The starting design was an antibody Fv directed at an ANTAR domain-containing protein from Streptomyces.

Target sequence: MTTFREQRTAPDGPHDATVARLEQENAQLRHAVDSHATVDQAIGVLVATRRLPPAAGFEVLREVSQHTNIKLHTVAETLIAWGLGSHCRSR

Starting design: VH: QITLKESGPTLVKPTQTLTLTCTFSGFSSSTSVLGISWIRQPPGKALEWLASIVYEYDTDNNPSLKSRLTVTKDTSKNQVVLTMTNMDPVDTATYYCARPLFLIVPWDAFGIWGQGTLVTVSS VL: DIQMTQSPSSLSTSVGDRVTITCRASQDIDDFLAWYQQKPGKAPKLLIYAADILESGVASRFSGSGSGTDFTFTISSLQPEDVATYFCQQSLELPYTFGQGTKLEIK

Predicted structure:
């Protein structure tokens, strides 16, 4: 993770640079959490519909991704949409 | 590489119980959750999905045959067993075991099939 | 249960011709549809899943299209080895259901 201080144009003082760094770091952490949550939610759909333990659910998603060459996150999004009863597709 | 082979009787009398065995190989600890389905095809007719077993004990049966079907597994023998009670001449069909690609209901298609075994039900 | 209706029930055509087979679902199944080839005395062979994704090792002359209720399977240039019965399968929900098949022959 790149520090905010290294990525910024000349901030006016140590306080301003610190705040800007923390804000960018917070945004990056939020994106990482959201990404992980999608895969975890898809595993939850598999646990509910196939009664698999979570580790086995992850392996199922990985097999789909590897077999189809579709990214794991996209596989997860598609499965979540199916679990909600929608026809939302990542096209 | 996963392979499947059906075995069991080829002739059964009406009212008897059919027991078919699917012997599987090629599963590894790094590659697969166990998933096996039974599918039959009466001569000249469409395929009919009968039942599936996934992982440990998760089974689904076709509701039209639910009370007649039992699917069990014996992992120590690499076998899945179908039991179908009260056989009738209309149950004459080729019986296949097959593996779904993904073990996920909305995406399951059957990529690996056994050769099938014809079971004739007659007096 | 979701009913799958294929047409035509049989088809006879010449080597090199384009073949089109249709499958209609009794309700919207999005793209959760597979196509199989079955030769006499043999187990079915999966050709296409998710309506349009070609299974590994399947010849590129085979293709699928459609979503919702109407699906099309195409052989771009018929070969002698393509004589078989072709059928669709919905995978949206249990029980999985199959079309009754289209028998393809060469004139």
């Amino acid at each position: 993770m790149t520090t905010f201080r290294e990525q910024r144009t000349a901030p006016d003082g140590p306080h301003d640079a610190t705040v800007a760094r923390l804000e960018q770091e917070n945004a990056q952490l939020r994106h990482a959490v959201d990404s992980h949550a999608t895969v975890d939610q898809a595993i939850g759909v598999l646990v509910a519909t196939r009664r698999l333990p979570p580790a086995a659910g992850f392996e199922v998603l990985r097999e789909v991704s590897q077999h189809t060459n579709i990214k794991l996150h996209t596989v997860a999004e598609t499965l979540i949409a199916w679990g909600l009863g929608s026809h939302c597709r990542s096209r | 590489q996963i392979t499947l082979k059906e075995s069991g009787p080829t002739l059964v009398k009406p009212t008897q119980t059919l027991t078919l065995t699917c012997t599987f190989s090629g599963f590894s600890s790094s590659t697969s959750v166990l998933g096996i389905s039974w599918i039959r095809q009466p001569p000249g007719k469409a395929l009919e999905w009968l039942a599936s077993i996934v992982y440990e004990y998760d089974t689904d049966n076709n509701p039209s045959l639910k009370s007649r079907l039992t699917v069990t597994k014996d992992t120590s023998k690499n076998q899945v067993v179908l039991t179908m009670t009260n056989m009738d001449p209309v149950d004459t069909a080729t019986y296949y075991c097959a593996r779904p690609l993904f073990l996920i209901v909305p995406w399951d298609a059957f990529g690996i099939w056994g050769q099938g075994t014809l079971v004739t039900v007659s007096s | 249960d979701i009913q799958m209706t294929q047409s035509p029930s049989s088809l006879s055509t010449s080597v090199g011709d384009r073949v089109t087979i249709t499958c209609r679902a009794s309700q919207d199944i999005d793209d959760f549809l597979a196509w199989y080839q079955q030769k006499p005395g043999k187990a079915p062979k999966l050709l296409i899943y998710a309506a349009d994704i070609l299974e590994s090792g399947v010849a590129s002359r085979f293709s699928g299209s459609g979503s919702g209720t109407d699906f099309t399977f195409t052989i771009s240039s018929l070969q002698p080895e393509d004589v078989a019965t072709y059928f669709c399968q919905q995978s949206l929900e249990l029980p999985y259901t199959f079309g009754q098949g289209t028998k393809l022959e060469i004139k």

All structures and binding changes described here were computed, and none was measured experimentally. Numbering runs sequentially along each chain; binder residues are labelled VH or VL, and unlabelled residues belong to the target.

CDR-H3 laid a hydrophobic stretch, VH Phe102 through VH Trp107, across target helices bearing Val60, Val64, Leu79 and Trp82. Beside it, VH Tyr55 rested on the target loop at Leu52 and Pro53. VH Asp60 and VH Asp108 formed salt bridges with Arg50, and VH Asp58 with Arg51, while the light chain reached His67 and Thr68. Each mutant was built on, and compared with, the best design so far, called the template.

VH Tyr55 to Arg with VH Asp58 to Ser was likely a wash for predicted binding. In CDR-H2, ring packing against Leu52 and Pro53 gave way to an arginine that grazed Ala56, and the serine gave up the Arg51 salt bridge. The contacts did not explain why these losses were tolerated. The starting design remained the template.

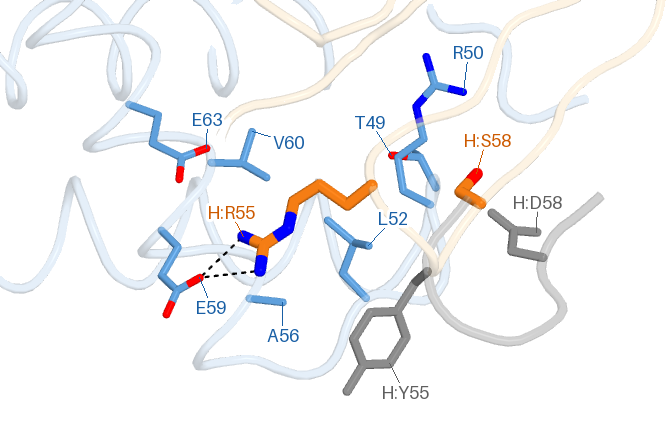
VH Tyr55 to Arg and VH Asp58 to Ser, with old side chains gray, new ones orange and target residues, including Arg50, Leu52 and Ala56, blue. Only one of the repeated predictions is pictured each time, with dashes for its possible hydrogen bonds; the text goes by what most predictions agree on, which may be fewer bonds.

Computationally, the mutant carrying VH Pro106 to Ala and VL Glu55 to Asp bound less well than the template. The CDR-H3 proline had sat against Leu79 and Trp82, and the CDR-L2 glutamate had hydrogen-bonded to His67. The smaller replacements may have fallen short of these partners, but the mutant could not be placed reliably and was dropped.

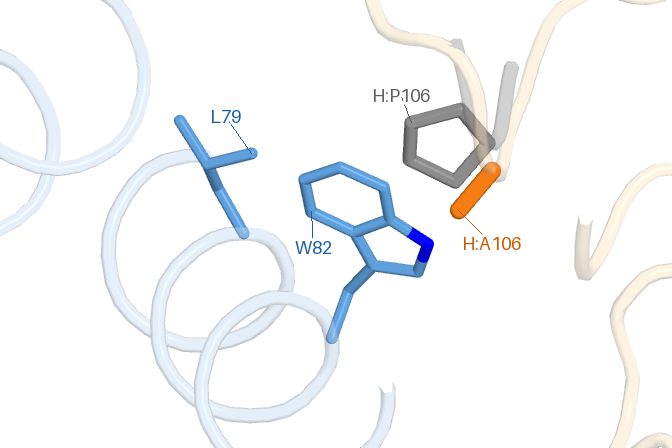
VH Pro106 to Ala, beside target Leu79 and Trp82.

VH Asp60 to Tyr with VH Pro100 to Gly was predicted to be highly favorable for binding. In place of the Arg50 salt bridge, the CDR-H2 tyrosine lay against Arg50, Ser90 and Arg91 and hydrogen-bonded to the Thr49 backbone. VH position 100 made no steady contact before or after, although glycine may have loosened CDR-H3. The pose shifted: VH Ile104 gained a backbone hydrogen bond to Arg50 and left Val60, VH Leu103 reached Leu52, and VH Phe102 exchanged Thr68 for Glu63. Neither mutation could be credited alone, and both entered the template.

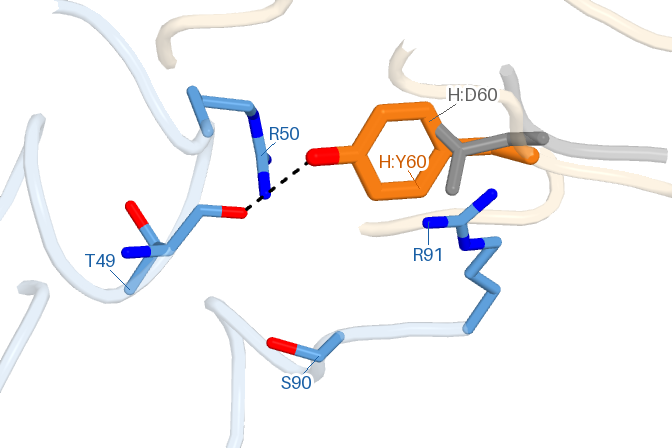
VH Asp60 to Tyr, among target Thr49, Arg50, Ser90 and Arg91.

With VL Leu92 to Ser and VL Leu94 to Glu, modelled binding was far worse. In CDR-L3, VL Leu92 had touched His87 and made a backbone hydrogen bond to Trp82, whereas VL Leu94 had no steady partner. No dependable pose emerged; lost nonpolar surface near His87 was one possible cause. Neither mutation was kept.

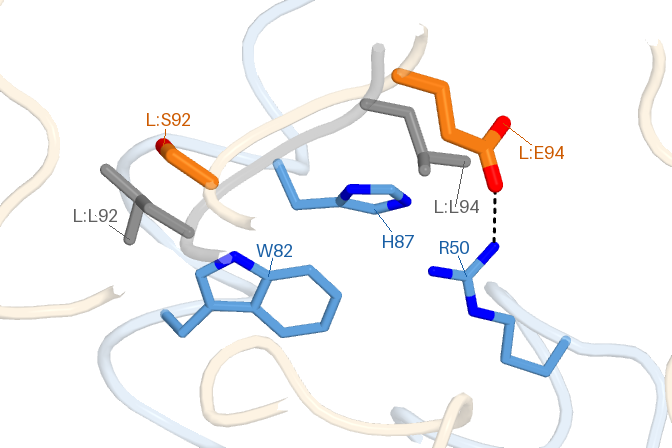
VL Leu92 to Ser and VL Leu94 to Glu, with target Arg50, Trp82 and His87.

For VH Val33 to Tyr with VH Tyr55 to Glu, the computed outcome was strongly negative. The CDR-H1 valine had only brushed Ala56, Glu59 and Val60, while VH Tyr55 had covered Leu52, Pro53 and Ala56. Added bulk at the first site or a carboxylate on this nonpolar patch may have been responsible, but the pose was uncertain. The template stood.

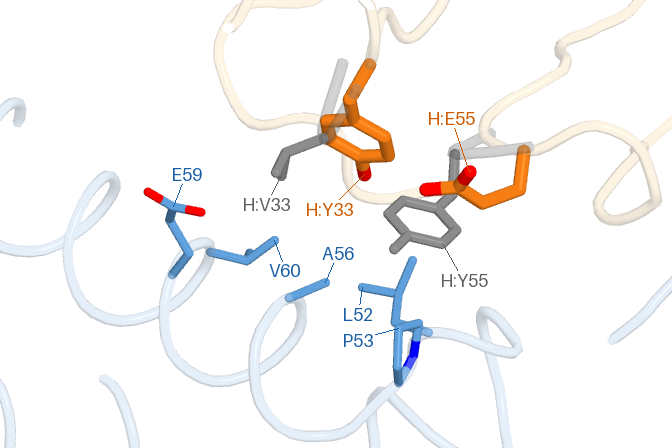
VH Val33 to Tyr and VH Tyr55 to Glu, overlaid on the template pose near target Leu52, Pro53, Ala56 and Glu59.

VH Val33 to Ile with VH Ile104 to Gln likely disfavored complex formation, by a large predicted margin. VH Ile104 had held Arg50 through both packing and a backbone hydrogen bond. Glutamine could in principle retain that bond, so its polarity, or crowding at the lightly engaged VH position 33, seemed a likelier cause. The mutant had no trustworthy pose and was set aside.

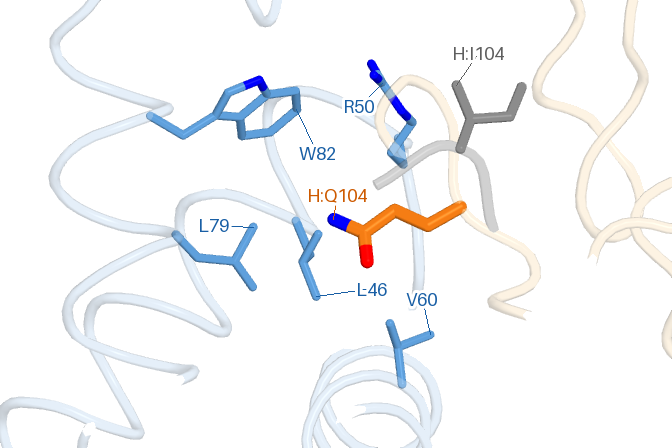
VH Ile104 to Gln, overlaid on the template pose with target Leu46, Arg50 and Trp82.

VH Phe102 to Asn was likely a major setback for predicted binding and was rejected. The ring had lain along a target helix, spanning Glu63, Val64 and His67. The new contacts could not be established, but a short polar amide presumably could not cover the same surface.

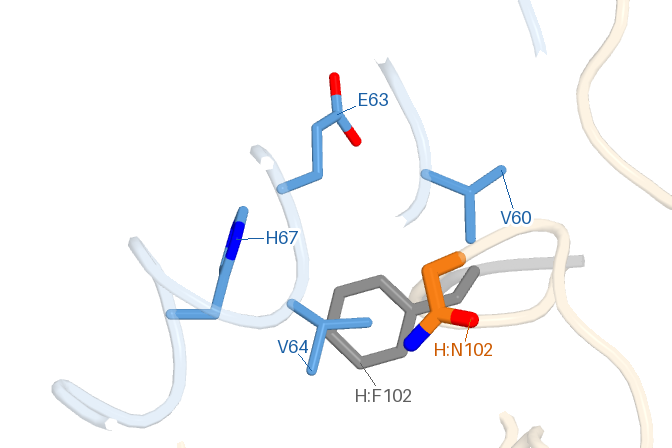
VH Phe102 to Asn, overlaid on the template pose beside target Glu63, Val64 and His67.

Computationally, the mutant carrying VH Tyr55 to Gly bound far less well than the template and was discarded. Glycine removed the side chain covering Leu52, Pro53 and Ala56, and no reliable pose remained. Arginine had been tolerated here in a double mutant of the starting design, so either a large side chain sufficed or the ring mattered more after the pose shifted.

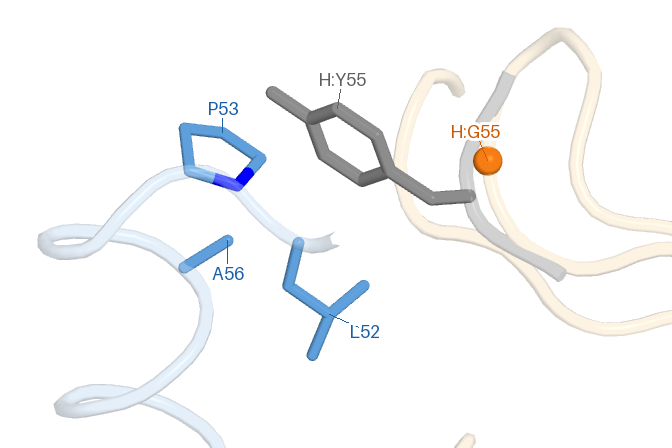
VH Tyr55 to Gly, overlaid on the template pose at target Leu52, Pro53 and Ala56.

VH Leu103 to Ile with VH Val105 to Ser was predicted to be highly unfavorable. The leucine had contacted Leu52 and Val60, and the valine Val60 and Leu79. Branching nearer the backbone, or a hydroxyl among nonpolar residues, may have spoiled the fit, although the mutant's placement was unresolved. The template was retained.

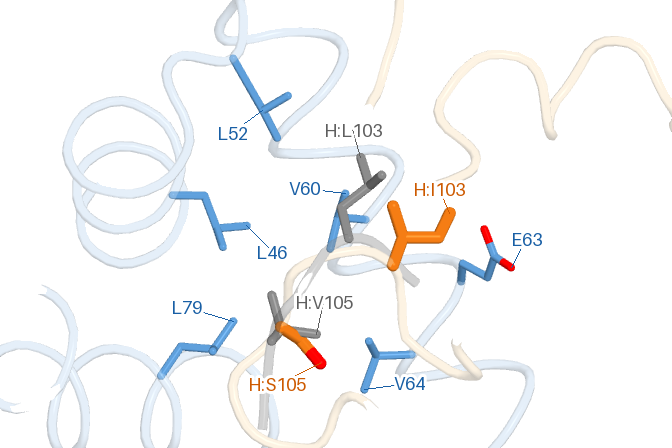
VH Leu103 to Ile and VH Val105 to Ser, facing target Leu52, Val60 and Leu79.

With VH Asp58 to Tyr and VH Leu103 to Met, modelled binding was much worse. The tyrosine still touched Arg51 but lacked the aspartate's salt bridges to Arg51 and Arg91, and the methionine lost hold of Leu52 and Val60. As the pose shifted, the light chain gained contacts at His67 and Thr68, but VL Glu93 parted from His87. The pair was not carried forward.

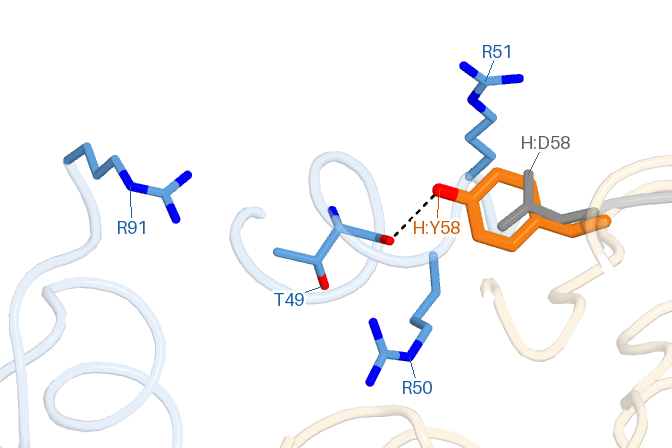
VH Asp58 to Tyr, near target Arg50, Arg51 and Arg91.

Relative to the template, VH Phe102 to Ile with VL Ile53 to Leu gave a sharply negative computed result and was dropped. The CDR-L2 isoleucine had contacted Thr68, and the phenylalanine Glu63, Val64 and His67. No convincing pose was found. Alongside the asparagine mutant, this suggested a preference for a ring at VH position 102, though the VL mutation may have contributed.

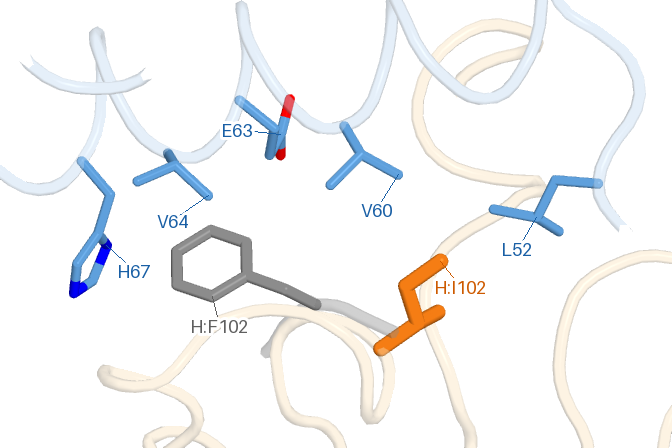
VH Phe102 to Ile, against target Val60, Glu63, Val64 and His67.

VL Leu92 to Ile was predicted to favor complex formation and joined the template. Like leucine, isoleucine touched His87 and made the backbone hydrogen bond to Trp82. Elsewhere, VH Tyr60 gained a hydrogen bond to the Arg50 backbone, while VH Asp58 and VH Thr59 lost their polar links to Arg91 and VH Val105 left Leu79. These exchanges did not clearly explain the gain.

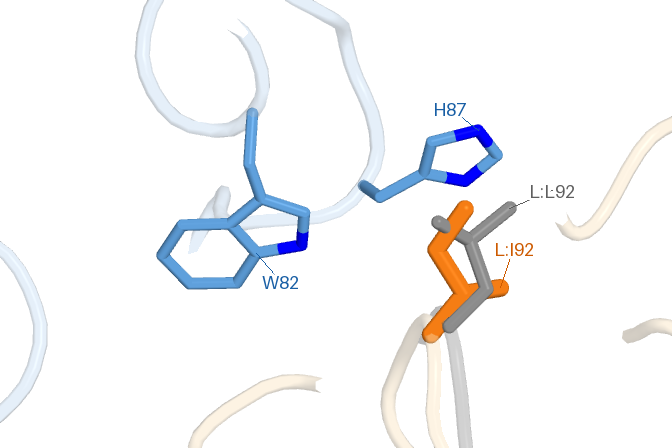
VL Leu92 to Ile, beside target Trp82 and His87.

VH Leu103 to Phe with VL Leu94 to Ile was likely a severe setback for modelled binding. VL Leu94 had merely grazed His87, whereas VH Leu103 had fitted against Leu52 and Val60, where a ring may have been too bulky. No reliable pose was available to check this, and the template was unchanged.

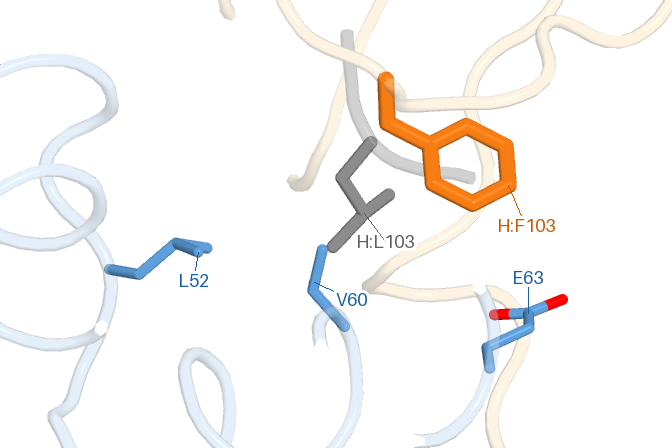
VH Leu103 to Phe, with target Leu52, Val60 and Glu63.

Computationally, the mutant carrying VL Ile92 to Ser and VL Glu93 to Ser bound much more weakly than the template. The backbone hydrogen bond to Trp82 survived, and VL Ser93 bonded to the backbone of His87, replacing the glutamate's hydrogen bond to that residue. Both positions stopped packing against His87, however, which plausibly accounted for the decline. The serines were not adopted.

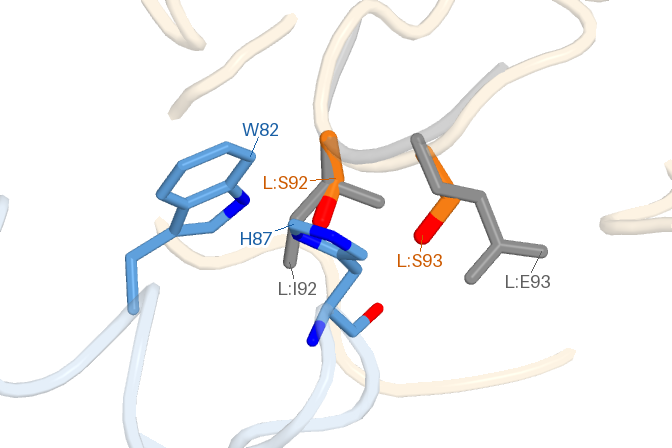
VL Ile92 to Ser and VL Glu93 to Ser, at target Trp82 and His87.

VH Leu103 to Ile with VH Trp107 to Lys was predicted to be very unfavorable and was rejected. The tryptophan had spanned Val64, Val75, Thr78 and Leu79, a largely nonpolar surface that probably suited a charged lysine poorly. The pose was indeterminate, however, and the isoleucine, shared with an earlier weakened mutant, could also have been costly.

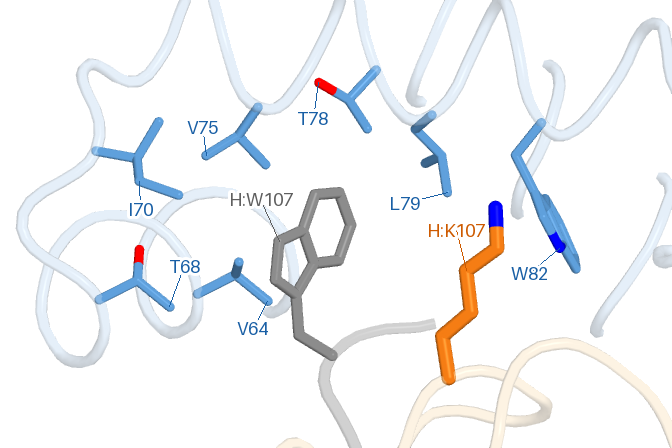
VH Trp107 to Lys, overlaid on the template pose among target Val64, Val75, Thr78 and Leu79.

With VH Tyr55 to Leu and VL Ile92 to Leu, expected binding was far worse. The pose shifted, and VH Leu55 reached Leu52 but no longer Pro53 or Ala56. VL Leu92 kept the isoleucine's contacts yet reversed an earlier gain, so both mutations may have contributed. The template stood.

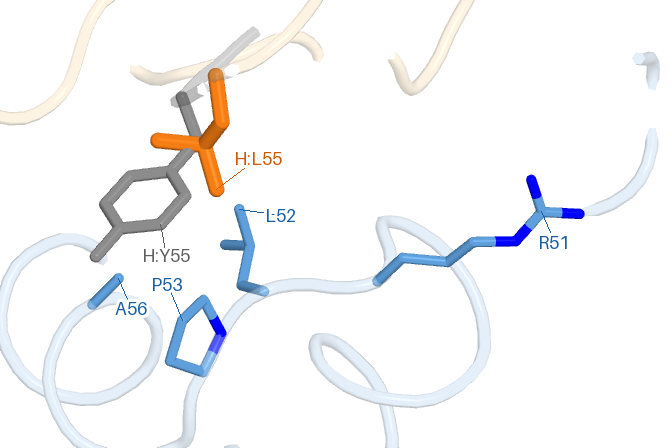
VH Tyr55 to Leu, near target Leu52, Pro53 and Ala56.

For VH Asp58 to Gly with VL Ile92 to Leu, the computed outcome was strongly negative, and neither was kept. Glycine forfeited the Arg51 salt bridge and only skimmed Arg50 and Arg51, while the leucine kept its bond to Trp82 but left His87. The salt bridge, dispensable in the first mutant, may have mattered more in this template.

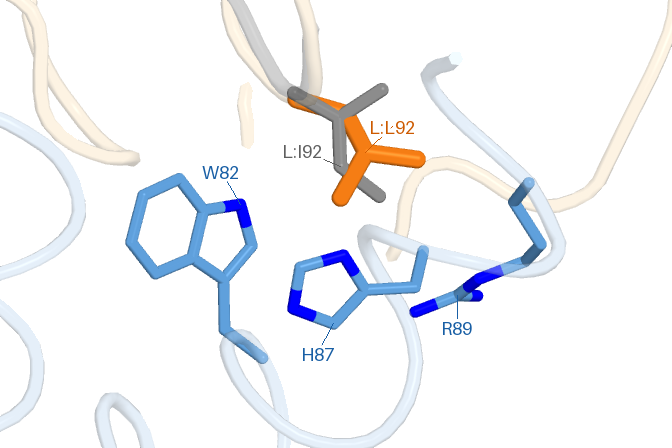
VL Ile92 to Leu, with target Trp82, His87 and Arg89.

VL Glu93 to Ser was predicted to strongly disfavor complex formation and was discarded. The glutamate had both lain against His87 and hydrogen-bonded to it. Although this mutant had no dependable pose, it suggested, together with the double-serine mutant, that serine lacked the reach or charge to substitute.

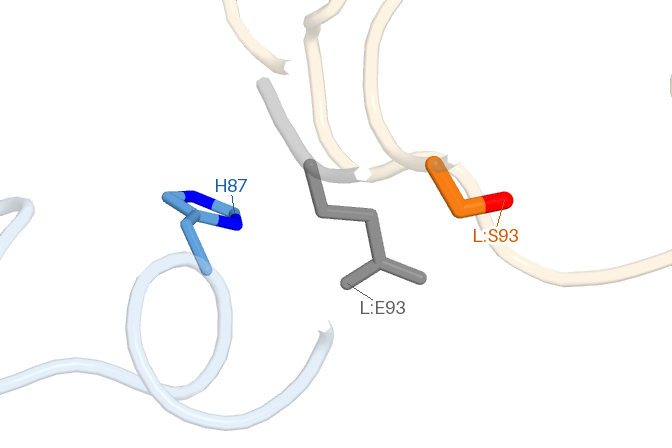
VL Glu93 to Ser, beside target His87.

The best design overall carried VH Asp60 to Tyr, VH Pro100 to Gly and VL Leu92 to Ile. It was predicted to bind far better than the starting design, with moderate confidence in the modelled interface.

Final design: VH: QITLKESGPTLVKPTQTLTLTCTFSGFSSSTSVLGISWIRQPPGKALEWLASIVYEYDTYNNPSLKSRLTVTKDTSKNQVVLTMTNMDPVDTATYYCARGLFLIVPWDAFGIWGQGTLVTVSS VL: DIQMTQSPSSLSTSVGDRVTITCRASQDIDDFLAWYQQKPGKAPKLLIYAADILESGVASRFSGSGSGTDFTFTISSLQPEDVATYFCQQSIELPYTFGQGTKLEIK

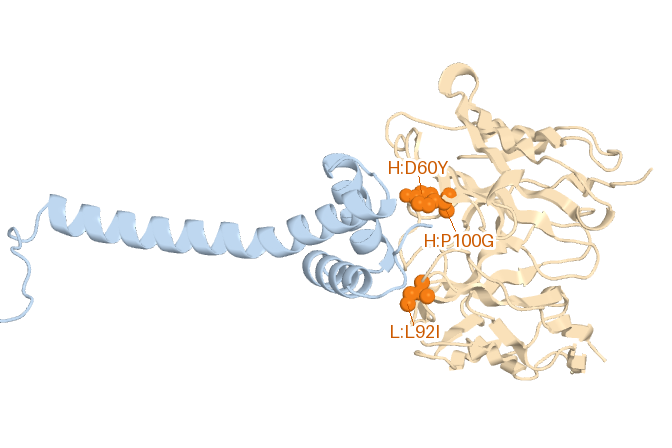
The final complex, with the target pale blue, the binder pale orange and the side chains that differ from the start as orange spheres.

Overall, the predictions favored a hydrophobic CDR-H3 on the target helices: an aromatic VH Phe102 along Glu63, Val64 and His67, VH Leu103 at Leu52 and Val60, VH Val105 at Val60, and VH Pro106 and VH Trp107 around Leu79. Of these, only VH Phe102 was tested alone. Around Arg50, they favored VH Ile104 and an aromatic, hydrogen-bonding VH Tyr60, introduced together with VH Gly100. The adjoining target loop was best served by an acidic VH Asp58 at Arg51 and the broad VH Tyr55 ring over Leu52 and Pro53. At Trp82 and His87, isoleucine was preferred to leucine at VL position 92, and glutamate to serine at VL position 93.

The predictions argued most directly against small replacements for VH Tyr55, VH Phe102 and VL Glu93. Less directly, the double mutants argued against reshaping VH Leu103 or placing polar or charged side chains in the hydrophobic stretch of CDR-H3.